User: Which surface does the binder cover on this cyclic nucleotide-binding domain-containing protein from Eubacteriales?

Target: MIELYAKEFVAIGRYLERQGKVRKGYALIEKGSLEVLLDRNHYDTSNNKLKIWKALKWIDTEADGRLTKRVYEGADHRYRPYVKLNMAVLEQLEKLQKQKK

Starting minibinder: QSVEELIEELESQIKKLKKAADDSKVSEEWRKLARQIVKQLEEALKEIKGGDFDSEEEKKDILQIALALAIQVMKAVAKELQ

Backbone model:
Amino acid sequence: MIELYAKEFVAIGRYLERQGKVRKGYALIEKGSLEVLLDRNHYDTSNNKLKIWKALKWIDTEADGRLTKRVYEGADHRYRPYVKLNMAVLEQLEKLQKQKK
Amino acid sequence: QSVEELIEELESQIKKLKKAADDSKVSEEWRKLARQIVKQLEEALKEIKGGDFDSEEEKKDILQIALALAIQVMKAVAKELQ
Repeated sequence: MIELYAKEFVAIGRYLERQGKVRKGYALIEKGSLEVLLDRNHYDTSNNKLKIWKALKWIDTEADGRLTKRVYEGADHRYRPYVKLNMAVLEQLEKLQKQKK
Repeated sequence: QSVEELIEELESQIKKLKKAADDSKVSEEWRKLARQIVKQLEEALKEIKGGDFDSEEEKKDILQIALALAIQVMKAVAKELQ
């Protein structure tokens, strides 16, 4: 069960990296866009996947219980909320996946 | 298994991971990984004990995944020592 959560987290984080979405060690994605990606794999609901990622500290969030954190975007001169996937965690999970083989 | 039993099992696994993180026979790369996983697990456990979750079922789900992660890391460390 942990393997499904870790594999999906790694896969999505690497996809975002290829799309140029990594900033300061975090892959950034709007929550709605992430939910579309998570809905493709039905081993759990998108909401429960995100709650687990948050609880295990795989994503960086505001302290108030939300699943996103506001990130300043200089081009628009405003903060926008993103789910922030921790790429250091991704590297660790990816290492575990490779070693298990 | 109850939440309390899962907490005890997770705490036991965290203790094992801490020992692995200090074991000079374990490579620095794997010791660093173990230390980072311990940090994540301890933070999750603190929030579960603090009552930050909506239900016992939610706590059980998180604890079961956290425990499985801890066990997977310990198995990986053991395999690297072979």

Reply: Binder helices 2 and 3 cover a mostly helical surface: the target's N-terminus, the stretch from Asn48 to Trp58, and the C-terminal helix around Leu96. The structures are computed, as is every verdict on whether binding rises, falls or holds; nothing is measured.

User: Each step mutates the incumbent, the best design so far. What do W30Y, E47Y, A66P and L69F do?

Reply: They bring a large predicted loss, with no reliable pose. Binder Trp30 originally lies against target Lys95, Leu96 and Gln99, Glu47 pairs with target Lys57, and Leu69 meets target Ile2. Proline may also distort helix 3, but the causes are inseparable.

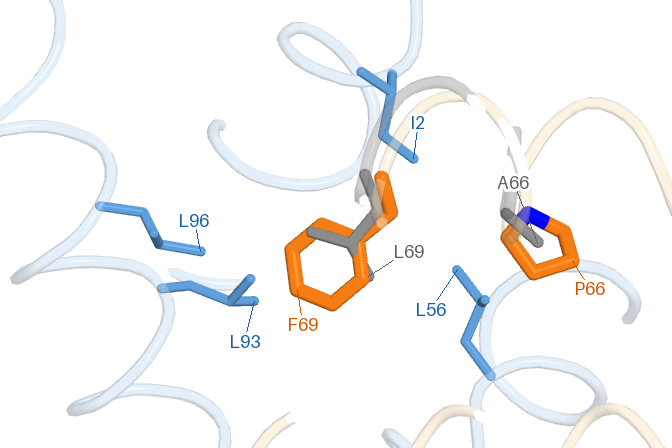
L69F and A66P near target Ile2, Leu56, Leu93 and Leu96, with old side chains gray, new ones orange and target residues blue. Throughout, dashed lines are the polar contacts of just the one model drawn; the text goes by what most predictions agree on, which may be fewer bonds.

User: What about D61R, L69S, Q72Y and K79Y?

Reply: Computed binding goes down sharply. Tyr72 gains packing against target Glu3, Leu96 and Lys100, but position 79 loses its hydrogen bond to the target's Gln99 backbone. Ser69 still reaches target Ile2, though with less nonpolar surface.

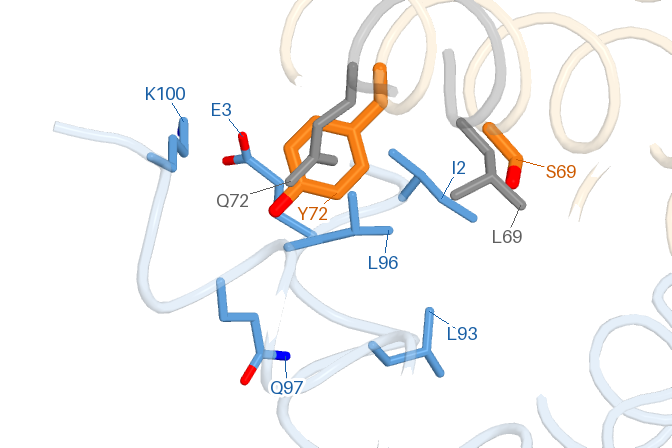
Q72Y and L69S near target Ile2, Glu3, Leu96 and Lys100.

User: And Q40V with K79D?

Reply: The pair comes out far behind in the prediction, with no dependable placement. Valine cannot hydrogen-bond through its side chain as Gln40 can, and aspartate may be too short to replace Lys79 against target Gln99.

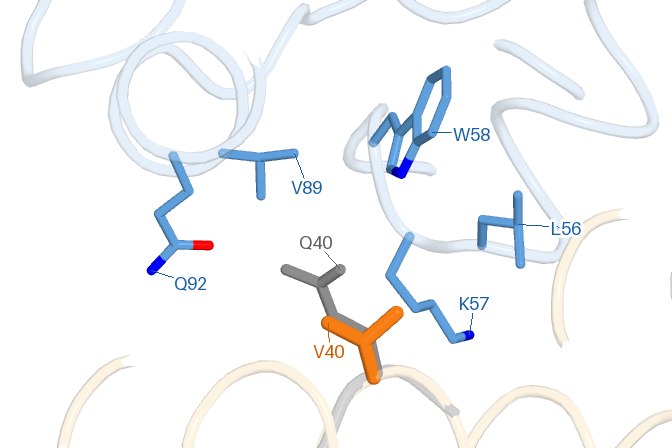
Q40V near target Lys57, Trp58, Val89 and Gln92.

User: How do F53V and L69N fare?

Reply: They are greatly inferior by the score. Position 53 leaves target Ala55, and Asn69 gives up target Ile2, only grazing Trp58, Leu93 and Leu96. A polar amide probably suits those nonpolar neighbors poorly.

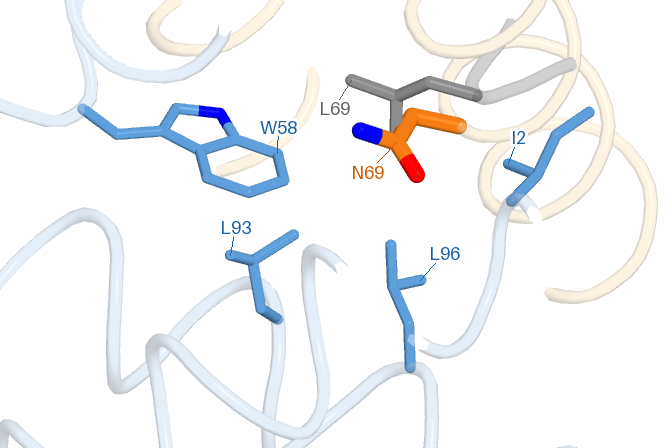
L69N among target Ile2, Trp58, Leu93 and Leu96.

User: What follows from W30E, L33S, E43W and A76L?

Reply: The predicted effect is negative. Glu30 forms a salt bridge with target Lys95, while Ser33 and Trp43 hydrogen-bond to target Gln92 and the Lys54 backbone, respectively. These may not repay the lost packing of Trp30 and Leu33, or the lost bond from position 76 to target Gln99.

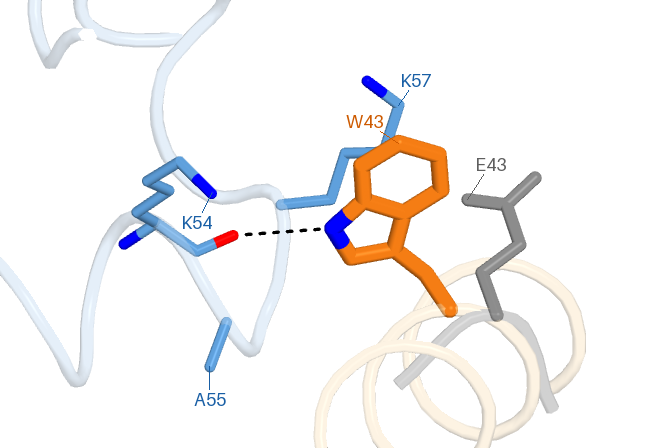
E43W beside target Lys54, Ala55 and Lys57.

User: And E43R, F53I, I65T and Q72M?

Reply: Computed binding goes up, making this the incumbent. Thr65 keeps isoleucine's contacts with target Ile2, Tyr5 and Ile52, and binder Asp61 gains a hydrogen bond to target Asn48. Yet Ile53 leaves the target, Met72 only brushes it, and Arg43 puts positive charge beside target Lys57, so the contacts do not readily explain the gain.

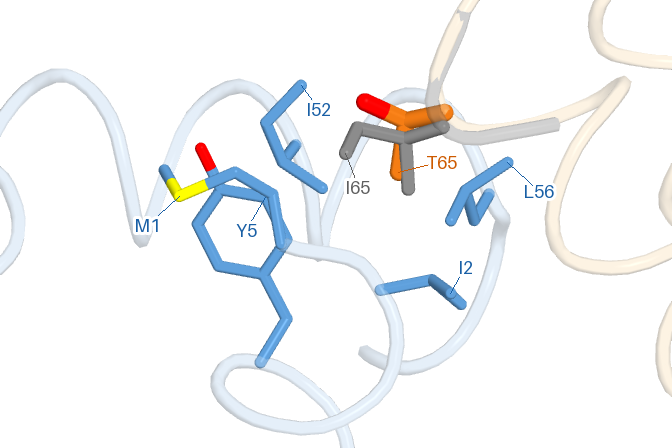
I65T near target Ile2, Tyr5 and Ile52.

User: What do I37F and V73I add?

Reply: The prediction is level, so neither is kept. Where Ile37 skims target Gln92, phenylalanine packs against Gln92, Leu93 and Leu96. Position 73 stays on target Leu96, but binder Gln40 loses its hydrogen bond to target Gln92, perhaps offsetting the added packing.

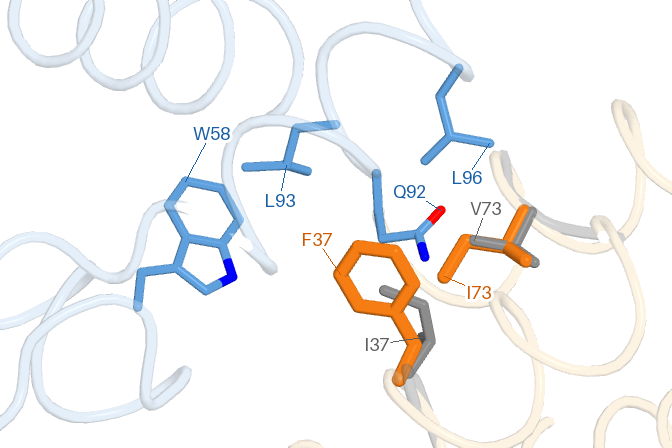
I37F and V73I near target Trp58, Gln92, Leu93 and Leu96.

User: Suppose I37F comes with D61N instead?

Reply: Computed binding is about unchanged, and the incumbent stays. Phe37 makes the same contacts, while Asn61 drops the hydrogen bond to target Asn48.

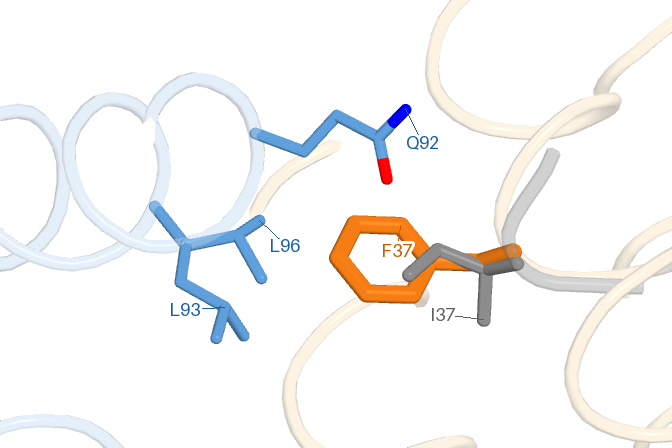
I37F against target Gln92, Leu93 and Leu96.

User: What about S2T, Q13N, A20D and Q36D?

Reply: The predicted effect is neutral, and none carries forward. The first three lie off the interface, and Asp36 trades packing against target Gln92 for a hydrogen bond to it.

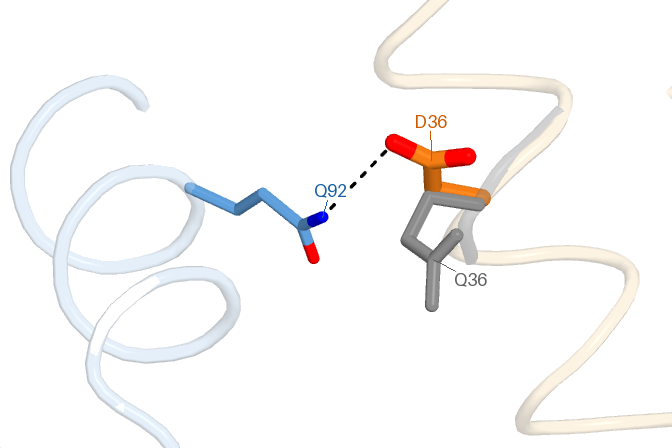
Q36D beside target Gln92.

User: And I62T with A68M?

Reply: That is a large predicted loss, leaving the pose uncertain. Binder Ile62 normally rests on target Ala55, and Ala68 on target Ile2. Threonine may weaken the first contact, or methionine crowd the second.

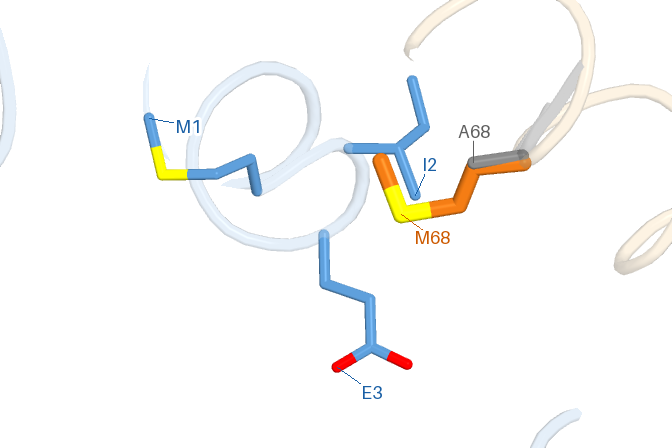
A68M, overlaid on the earlier design's pose, near target Met1, Ile2 and Glu3.

User: How do L33I and E58I compare?

Reply: They come out behind in the prediction. Leu33 touches target Gln92, Lys95 and Leu96, whereas isoleucine retains only Lys95. Ile58 replaces a salt bridge to target Lys51 with packing, and binder Asp61 loses its bond to target Asn48.

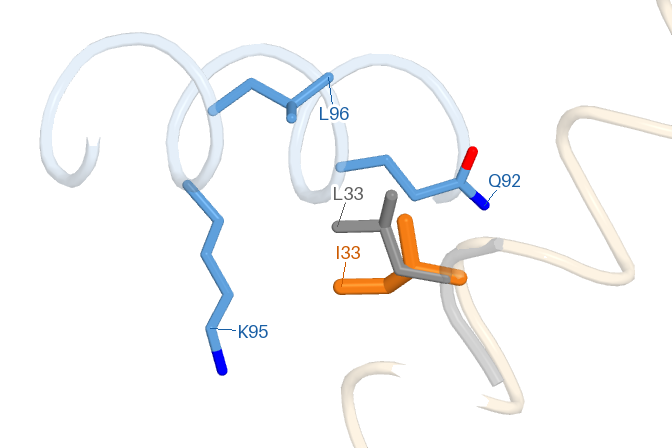
L33I near target Gln92, Lys95 and Leu96.

User: What if L33I accompanies R43A?

Reply: Computed binding holds steady, so the incumbent remains. Ile33 sheds the same contacts, while Ala43 still touches target Lys57 without the like charge. Either that relief compensates, or E58I accounts for much of the previous loss.

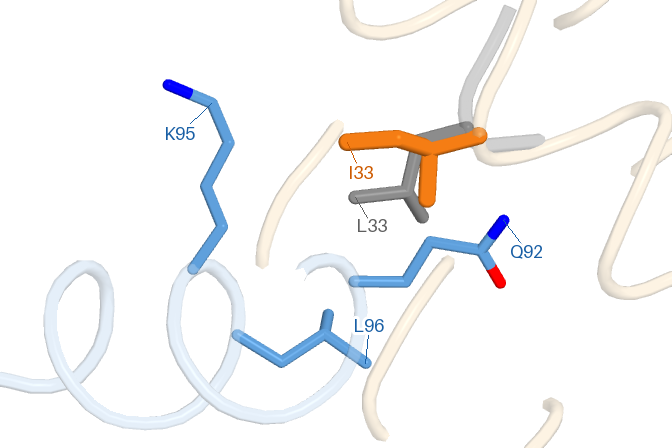
L33I beside target Gln92, Lys95 and Leu96.

User: What happens with W30D, I37R, A68T and L69M?

Reply: The predicted effect is strongly negative, and no trustworthy pose emerges. The binder loses Trp30's broad ring, gains a charge at 37 near the target's leucines, and alters two contacts with target Ile2. Any of these could contribute.

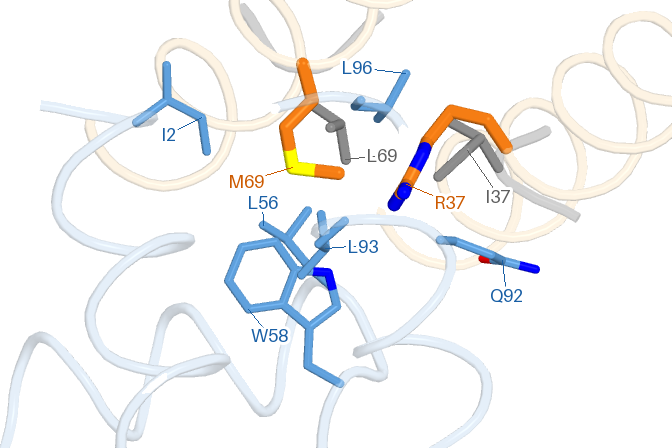
L69M and I37R near target Ile2, Trp58, Leu93 and Leu96.

User: And I37F with Q40R?

Reply: This is superior by the score and becomes the incumbent. Phe37 again covers target Gln92, Leu93 and Leu96. Arg40 keeps glutamine's hydrogen bond to target Gln92 and adds packing against Lys57 and Val89, while binder Leu69 gains target Leu56 and Trp58. Since both earlier Phe37 variants are level, arginine or the pairing probably matters.

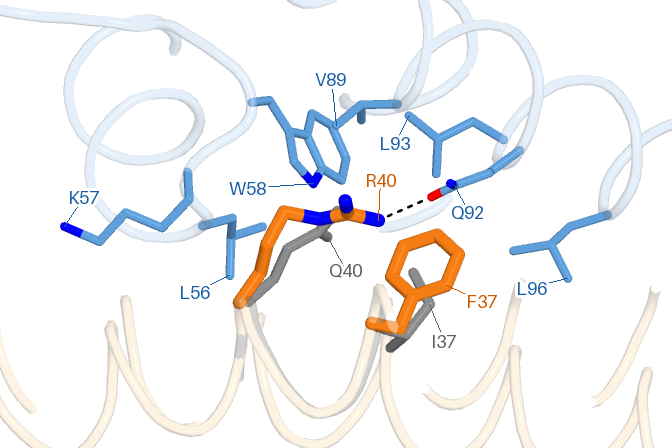
Q40R and I37F near target Lys57, Val89, Gln92, Leu93 and Leu96.

User: What do R40H and A68F do?

Reply: Computed binding goes down steeply, with no convincing pose. Histidine lacks the reach that lets Arg40 span target Lys57 and Gln92, and phenylalanine may not fit where Ala68 meets target Ile2.

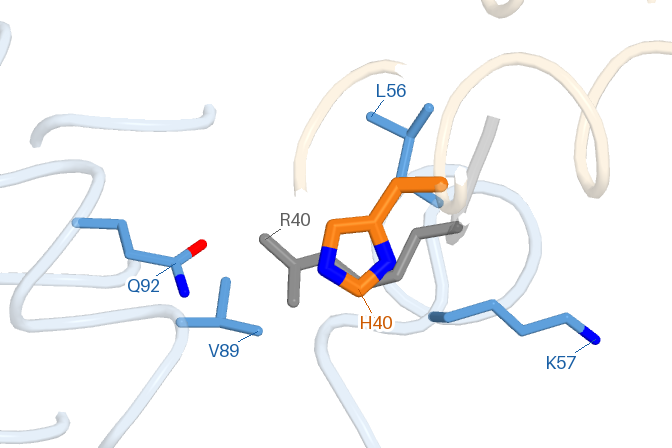
R40H near target Leu56, Lys57, Val89 and Gln92.

User: What about Q36H, R43Y, A44F and A76R?

Reply: They fall far behind in the prediction. His36 gains packing on target Val89 and Gln92, and Phe44 on target Ala55. However, position 76 loses its backbone bond to target Gln99, and binder Trp30 leaves target Leu96 and Gln99. The added bulk may shift the binder.

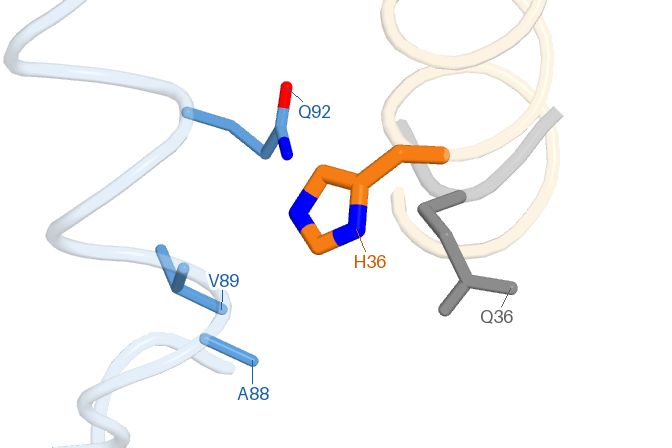
Q36H beside target Ala88, Val89 and Gln92.

User: And R43E, E58T, D61N and T65V?

Reply: There is no clear predicted change, so none is kept. Val65 preserves threonine's packing on target Tyr5 and Ile52. Glu43 removes the like charge beside target Lys57, while Asn61 loses the bond to target Asn48, possibly a trade-off.

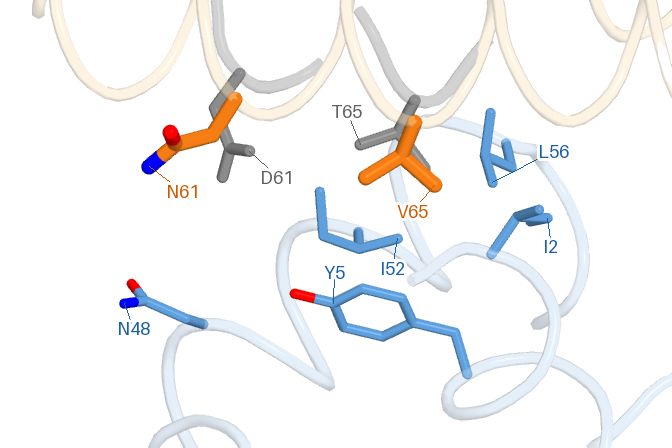
T65V and D61N near target Tyr5, Asn48 and Ile52.

User: Which design is best overall, and what does this target want?

Reply: The best carries I37F, Q40R, E43R, F53I, I65T and Q72M. It comes out ahead of the start in the prediction, with a confidently modelled interface.

Final design: QSVEELIEELESQIKKLKKAADDSKVSEEWRKLARQFVKRLERALKEIKGGDIDSEEEKKDILQTALALAIMVMKAVAKELQ

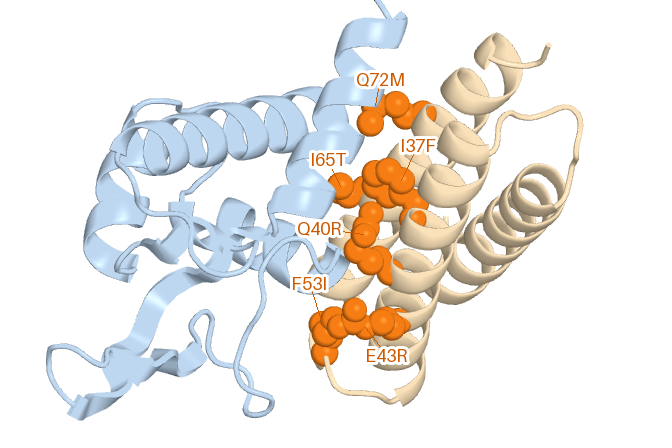
The final complex, with target pale blue, binder pale orange and side chains differing from the start as orange spheres.

The predictions favor a nonpolar center: binder Trp30, Leu33 and Phe37 along the target's C-terminal helix, Leu69 against target Ile2, Leu56 and Trp58, and Ile62 on target Ala55. Small Ala68 suits target Ile2, and threonine or valine at 65 suits target Tyr5 and Ile52.

Around that center, they favor long, hydrogen-bonding Arg40 at target Gln92, binder Glu29 and Glu47 opposite target Lys95 and Lys57, and binder Ala76, Lys79 and Glu80 around target Gln99. Position 43 accepts either charge.

They argue against polar replacements at binder 30 and 69, bulk at 68 and 76, short side chains at 40, and proline in helix 3, although each is tested only alongside other mutations.